Side-chain requirements of a minibinder for UPF0235 protein GX616_19675

The site on UPF0235 protein GX616_19675, from Planctomycetota, poses a problem of mixed chemistry. Lysines and arginines lie among valines, prolines and glycine- and serine-containing loops, so a binder must complement positive charge while also covering nonpolar surface and exposed backbone. All structures and effects described here are model predictions, and none has been checked by experiment.

Target sequence, possibly one domain of the protein: MIQLSQQGDDVLLPVKVVPKSSRDKIVGELDGALKITVAAAPEKGAANDAVCKLLAKALGLRASQVTVETGHGSPRKTIRISGVSLDTVCGGLPIGKT

Starting binder, an acidic helical protein of 74 residues: GDEDEDEDEILFDKFEEIARRYYISKGKSPERAEKLAYRYYAKNSDNKRETYAEIKENPELLEEEAEEDEEEED

Predicted complex (target, then binder):
């Protein structure tokens, strides 16, 4: 079960990133986080950018609404998604209902 | 995909488990160990299957990243 939280008008989404995969993909729940694969290497923020773009596209948001809050150099990152509700995030991603 | 894409995920997960255990045995916190595993994989994943096989047989190769981590004490 993913531990999403609402912080004001923002949602904090924990993710687990697999870098240098064959493609960018939102996989599903893994150990309390949303597992995401990206083709980008984790250098110079490329993986972070790829994760944010993938999530923004999946939720129909602008790129500016999705940022990495913590874990910039870690496979476990907290993503801040602005201007959405928990229900919107849960409905737009392959995560179990909570 | 069924097999190819899942294999990349599984291979990283298996690698990470071995690497995390190694770094934890060297005194790293679980969170730090996970970060170090990620960094090693990033530098050494030209051939993911070969990388996993190498550290499975020779986990001491992982020590290279642990030594660098001592310089990042923040």
């Amino acid at each position: 079960m993913i531990q999403l939280s609402q912080q004001g008008d923002d949602v904090l989404l924990p993710v687990k990133v697999v870098p240098k995969s064959s493609r960018d993909k939102i996989v599903g729940e893994l150990d309390g986080a949303l597992k995401i694969t990206v083709a980008a290497a984790p250098e110079k923020g490329a993986a972070n950018d790829a994760v944010c773009k993938l999530l923004a596209k999946a939720l129909g948001l602008r790129a500016s609404q999705v940022t990495v809050e913590t874990g910039h150099g870690s496979p476990r990152k907290t993503i801040r998604i602005s201007g959405v509700s928990l229900d919107t995030v849960c409905g737009g991603l392959p995560i179990g209902k909570t | 995909g069924d097999e190819d894409e899942d294999e990349d995920e599984i291979l990283f997960d298996k690698f990470e488990e071995i690497a995390r255990r190694y770094y934890i045995s060297k005194g790293k916190s679980p969170e730090r160990a996970e970060k170090l595993a990620y960094r090693y994989y990033a530098k050494n994943s030209d051939n993911k299957r070969e990388t996993y096989a190498e550290i499975k047989e020779n986990p001491e190769l992982l020590e290279e990243e642990a030594e660098e981590d001592e310089e990042e004490e923040d």

Initially, binder helix 1 forms salt bridges with target K16, R23, K25 and K35, and sets its F12 against target V18 and P19. In helix 2, binder E34 pairs with target R76, while binder Y38 lies across target P19, P42 and G73 to P75. Mutations always refer to the binder. Each mutant is made from, and compared with, the best design so far, called the template.

(1) The binder is changed by E3->N, with no net effect on predicted binding. Neither residue makes steady contact with the target from this N-terminal loop position, so the charge appears dispensable. The template is unchanged.

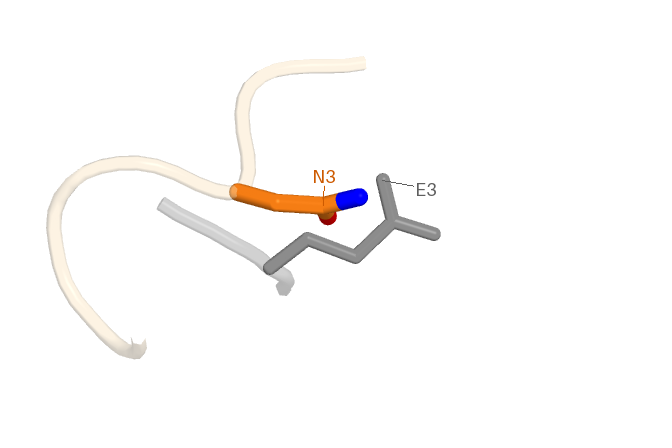
E3->N, with no target residue near enough to draw; close-ups show the old side chain in gray, the new one in orange and target residues in blue. Dashes in these pictures mark polar contacts in a single prediction; only those that persist from model to model count as bonds in the text.

(2) The G1->F + F12->M mutant loses predicted affinity and is discarded. The model cannot place it reliably on the target, so its contacts are unknown. Binder G1 has no steady partner in the template, whereas F12 rests on target V18 and P19. Replacing that rigid ring with a flexible chain is the likelier cause, though the mutations are not separated.

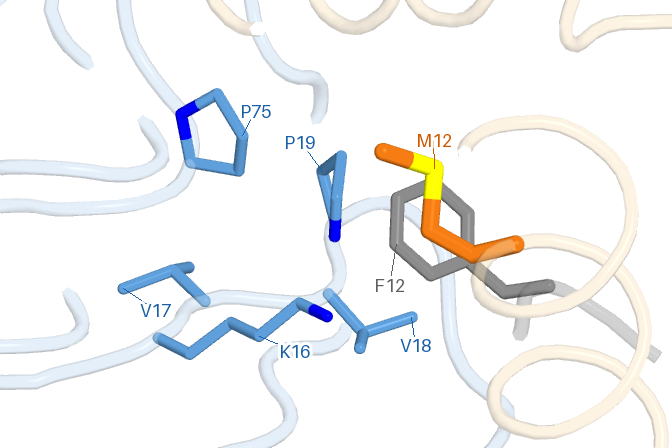
F12->M with target K16, V17, V18, P19 and P75.

(3) The model indicates that E34->Q + A42->R weakens the interface. Again the bound arrangement is uncertain, and the template stays. Glutamine lacks the charge that pairs binder E34 with target R76. Arginine brings bulk and positive charge to where the small binder A42 touches target P42 and hydrogen-bonds through its backbone to target K20. Either change could be responsible.

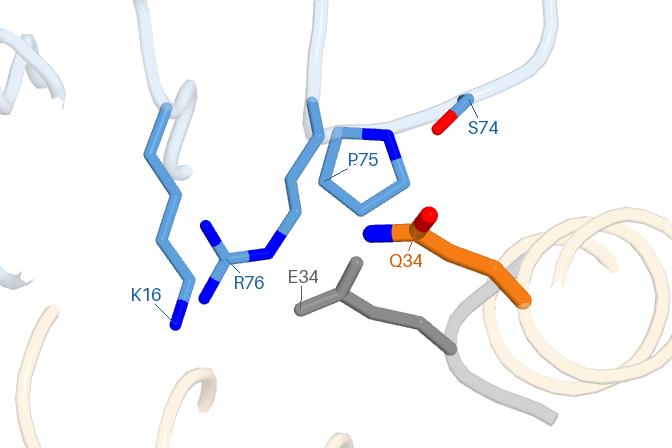
E34->Q with target K16, S74, P75 and R76.

(4) Versus the template, E5->P + K35->E + R39->H is predicted to bind better, and it becomes the new template. In helix 1, P5 gives up salt bridges to target R23 and K25 and has no steady partner. In helix 2, E35 only grazes target G73 to P75, where the lysine rested on G73. Binder H39 adds a hydrogen bond to the backbone of target G73, where the arginine had no lasting contact. That bond and the reduced positive charge on helix 2 may both help, but credit cannot be divided.

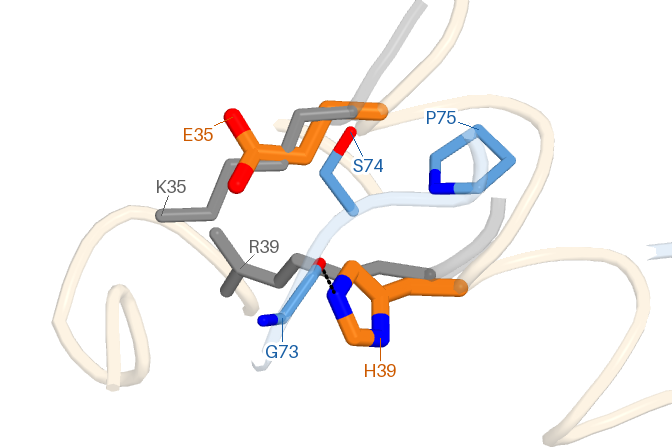
K35->E and R39->H with target G73, S74 and P75.

(5) With E9->V in place, the binder plausibly binds better, according to the model, and the mutation is carried forward. The glutamate in helix 1 bridges target K25 and K35 and lies against target V27 and T37; the valine simply rests against target K35. Elsewhere, binder P5 reaches target K25, binder D8 gains a hydrogen bond to target S22, and binder Y38 meets target V17. A compact nonpolar residue may seat the helix well enough to outweigh the lost salt bridges.

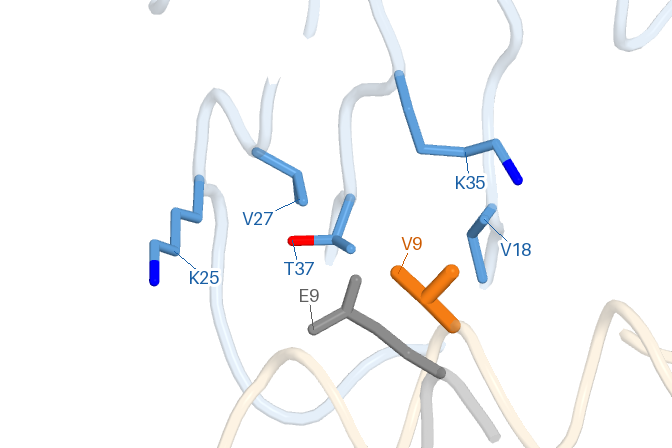
E9->V with target V18, K25, V27, K35 and T37.

(6) The binder is changed by D8->Y + D74->S, and predicted binding is impaired. Binder Y8 lies against target S21 and S22 but loses the aspartate's hydrogen bonds to S22. At the C-terminus, binder D74 hydrogen-bonds to the backbone of target P42, E43 and G45 to A47, whereas serine makes no stable contact. A carboxylate suits the exposed amides at the start of a helix, as here, so its loss may matter, although position 8 also changes. Neither mutation is kept.

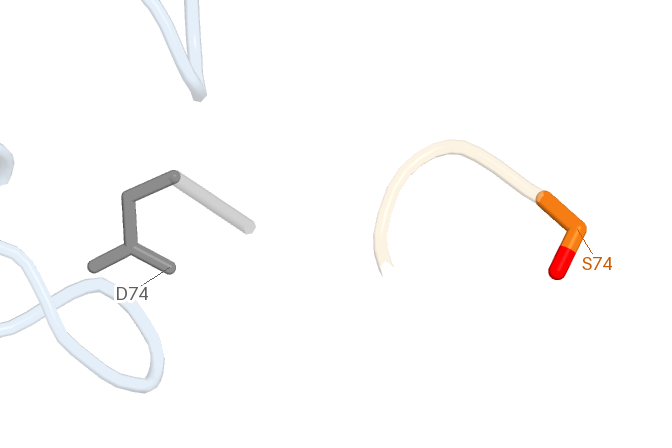
D74->S, with the old binder laid onto the new pose and no target residue near enough to draw.

(7) The D8->T + K48->A mutant loses affinity in the model and is not retained. Threonine still touches target S21 but no longer hydrogen-bonds to target S22. In helix 3, alanine cannot replace the bond from binder K48 to the backbone of target K20. New hydrogen bonds from binder Y41 and A42 to target P19 and K20, respectively, apparently do not compensate.

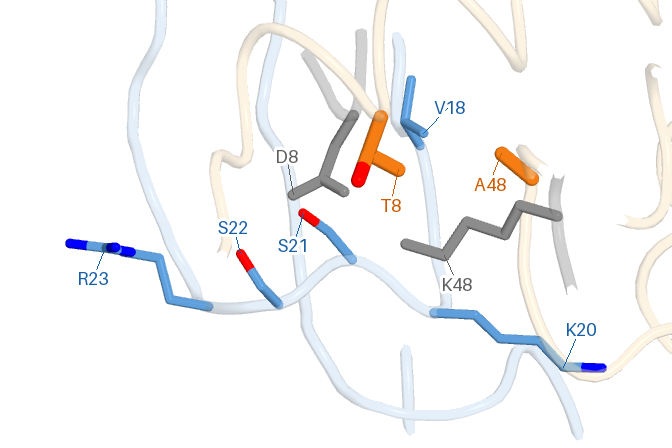
D8->T and K48->A with target V18, K20, S21, S22 and R23.

(8) The model indicates that D4->T + D6->E strengthens the interface, making this mutant the template. Binder T4 brushes target S22, where the aspartate has no regular partner. Binder D6 only skims target V27, but the longer E6 forms a salt bridge with target K25, and binder P5 now also meets target T37. The glutamate's extra reach is a reasonable explanation, though it is not tested alone.

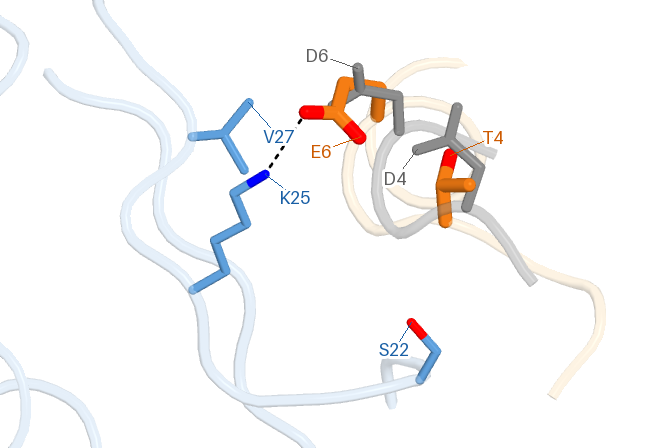
D6->E and D4->T with target S22, K25 and V27.

(9) Versus the template, E3->I + E63->L is predicted to bind far better, and both mutations are carried forward. Binder I3 makes a backbone hydrogen bond to target S22, which the glutamate hardly reaches. Binder D8 trades its bonds to S22 for one to target S21 and settles against target V18, while binder F12 gains target P75. Position 63, in helix 4, stays off the interface. Isoleucine may favor a better-fitting backbone path, but leucine could also contribute by stabilizing the binder.

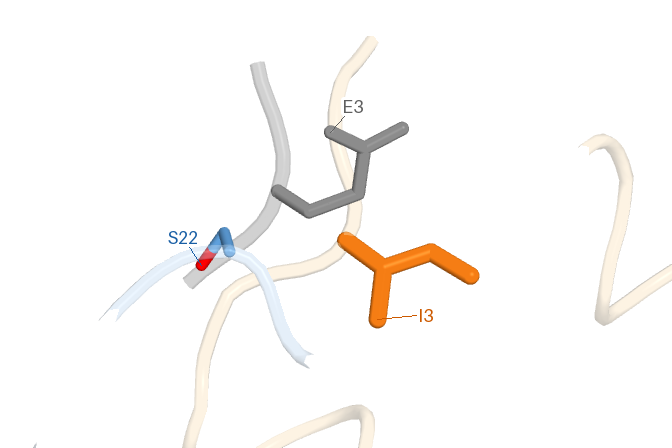
E3->I with target S22.

(10) With I3->N + E57->A in place, the binder is expected to bind worse, so the template stays. Binder N3 keeps the backbone bond to target S22, and position 57 in helix 3 has no steady contact in either form. However, binder D8 leaves target V18, binder D13 loses its salt bridge to target K16, and binder K48 its bond to target P19. The S22 bond alone therefore seems insufficient to explain the gain in mutant 9.

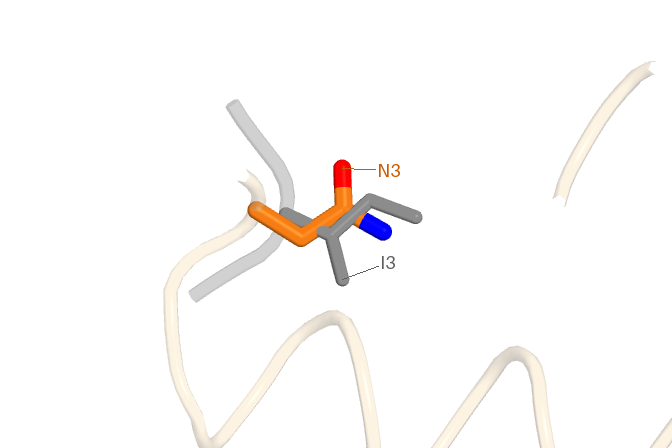
I3->N, with no target residue near enough to draw.

(11) The binder is changed by P5->I + E6->K, and a large impairment of binding is predicted. Isoleucine keeps the proline's contacts with target R23 and K25 but misses T37. Lysine abolishes the salt bridge to target K25 and puts positive charge near a basic patch. The bond from binder I3 to target S22 also disappears, suggesting that the N-terminal segment is disturbed. The mutant is discarded.

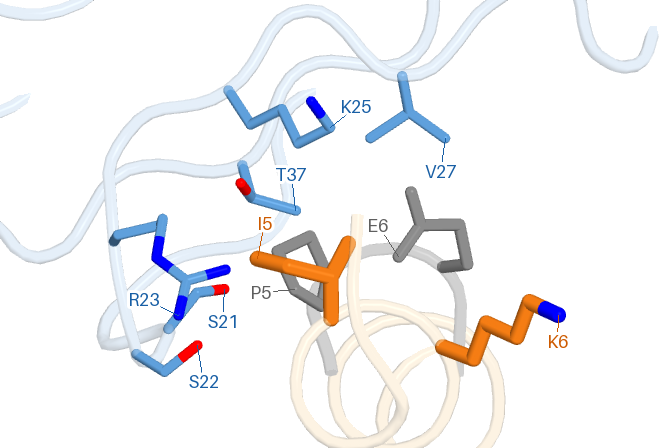
P5->I and E6->K with target S21, S22, R23, K25, V27 and T37.

(12) The V9->E + Y38->L mutant loses much of its predicted affinity and is set aside. Binder E9 forms salt bridges with target R23 and K25 in place of the valine's packing on target V27 and K35. Binder L38 retains target P19 and P75 but loses the tyrosine's contacts with P42, G73 and S74, and the binder shifts on the target. Glutamate at position 9 is already disfavored in the comparison for mutant 5, and leucine is probably too small to span these loops.

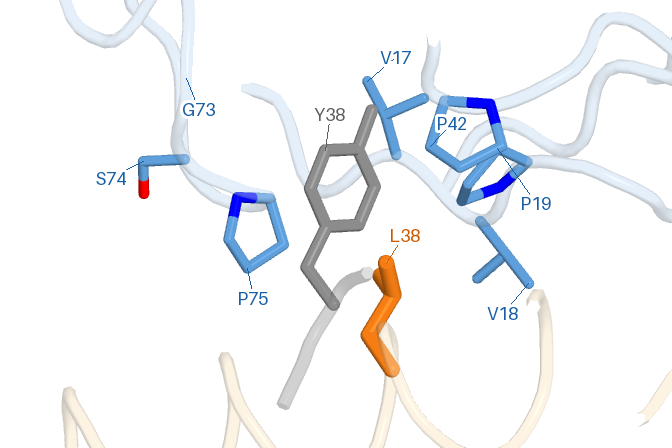
Y38->L with target V17, V18, P19, P42, G73, S74 and P75.

(13) The model indicates that E34->D + S45->D weakens the interface, and neither is adopted. Binder D34 still pairs with target R76, and D45, in the loop after helix 2, still lies against target K20. The explanation may be indirect: target R76 gains a salt bridge to binder E16 but also comes close to the like-charged binder R20, and binder E35 loses target S74.

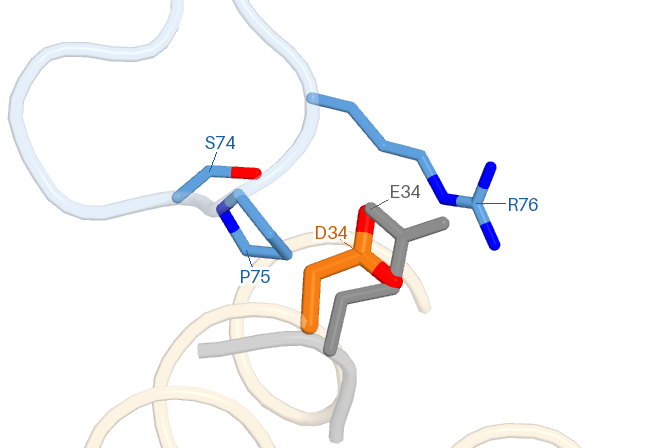
E34->D with target S74, P75 and R76.

(14) Versus the template, P5->T + E73->L is predicted to bind far worse and is not kept. Threonine holds target K25 but loses R23 and T37. In the tail, leucine loses the glutamate's faint contacts with target P42, H72 and G73. Binder I3, E6 and D8 also part from target S22, K25 and V18, respectively, despite a new salt bridge from binder D2 to target R23. This suggests that proline organizes its neighbors, although the tail mutation may contribute.

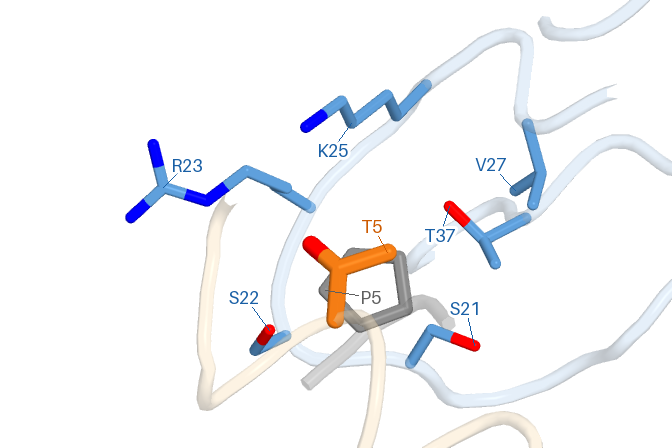
P5->T with target S21, S22, R23, K25, V27 and T37.

(15) With A66->L in place, the binder is expected to bind far worse, and the template stands. Neither residue at this helix 4 position makes steady contact with the target. Yet binder D74 loses its packing on target P42 and E43 and its hydrogen bond to E43. The larger side chain may reposition helix 4 and the tail that follows it.

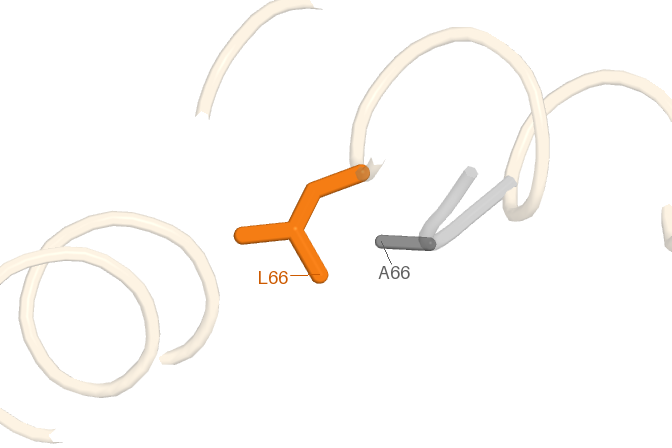
A66->L, with the old binder laid onto the new pose and no target residue near enough to draw.

(16) The binder is changed by P5->Q + E34->D + Y38->V, which greatly impairs predicted binding. Binder Q5 keeps the proline's partners and adds hydrogen bonds to target S21 and S22. Binder D34 keeps target R76 and adds S74 and P75. Against these gains, binder V38 loses target G73 and S74, and binder I3 and D8 lose target S22 and V18, respectively. The added polar contacts apparently cannot offset these losses, and the mutant is discarded.

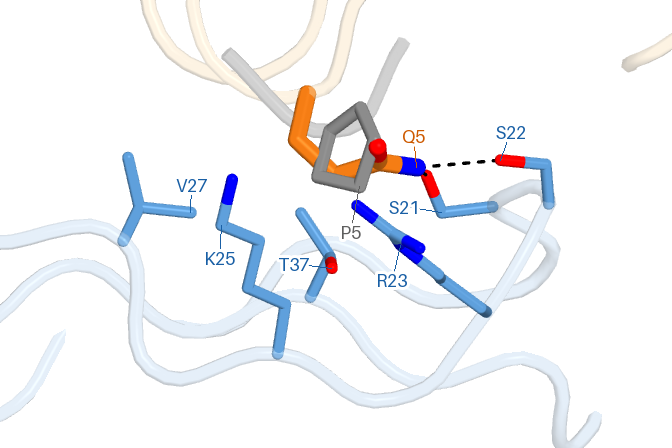
P5->Q with target S21, S22, R23, K25, V27 and T37.

(17) The R21->A mutant keeps about the same predicted affinity, leaving the template unchanged. This helix 1 position has no lasting target contact with either side chain. Binder V9 newly touches target V18, without evident benefit.

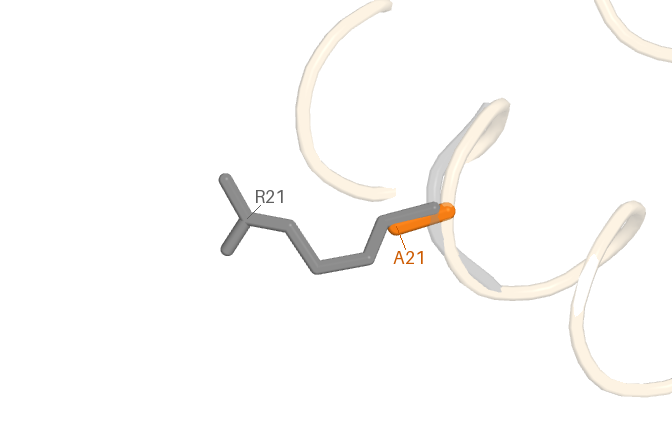
R21->A, with no target residue near enough to draw.

(18) The model indicates that P5->M + K48->R greatly weakens the interface, and it is not adopted. Methionine touches target R23, K25 and T37 as proline does, yet binder E6 loses target K25 and binder D8 loses target V18 and S21. Arginine bonds to the backbone of target K20 only, whereas lysine also reaches P19. Every replacement of P5 accompanies a large predicted loss, which suggests a role for its rigid backbone, although each comes with another mutation.

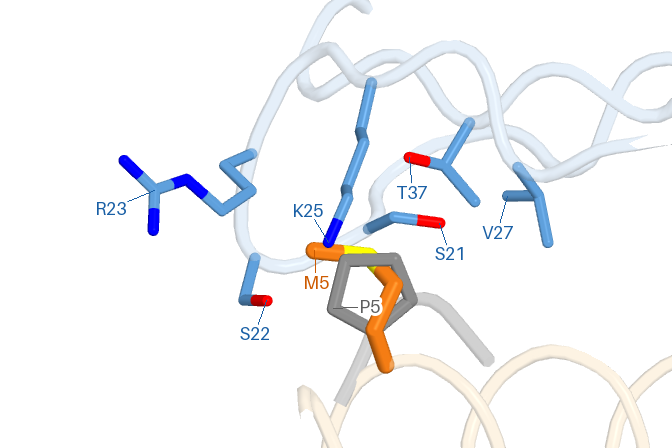
P5->M with target S21, S22, R23, K25, V27 and T37.

The best design overall is mutant 9, which carries E3->I + D4->T + E5->P + D6->E + E9->V + K35->E + R39->H + E63->L. Its interface is modelled with confidence, and it is predicted to bind far better than the starting design.

Final binder: GDITPEEDVILFDKFEEIARRYYISKGKSPERAEELAYHYYAKNSDNKRETYAEIKENPELLLEEAEEDEEEED

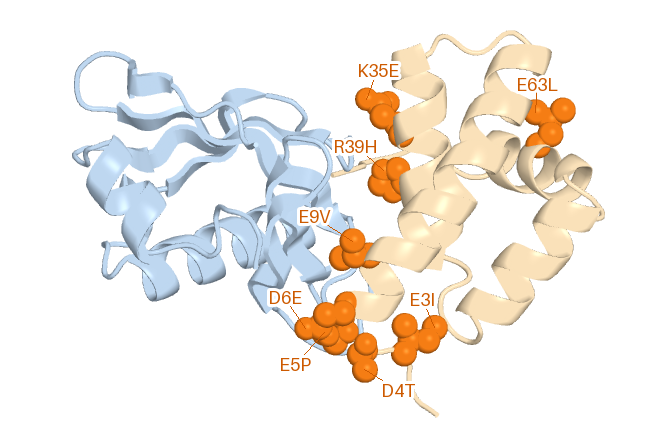
The final complex, with the target in pale blue, the binder in pale orange and side chains that differ from the start as orange spheres.

For this target, the predictions favor compact or rigid nonpolar residues interleaved with well-placed acids. Near the binder's N-terminus, they favor I3 beside target S22, P5 against target R23, K25 and T37, and V9 against target V27 and K35. Aromatic rings are preferred at binder F12, on target V18 and P75, and binder Y38, across the target's proline-containing loops, with a small residue at binder position 42. Binder E6, E34 and the D13 and E16 pair meet target K25, R76 and K16, respectively. Binder D8 hydrogen-bonds to target S21, binder K48 to the backbone of target P19 and K20, and binder D74 to the backbone from target P42 to A47. Most of these preferences are inferred from combined mutations, and the single mutations give the firmest evidence: valine over glutamate at binder position 9, and alanine over leucine at 66. The predictions argue against replacing binder P5, shrinking the aromatic residues, adding positive charge near the basic patches, removing the terminal aspartate, or adding salt bridges at the expense of close packing.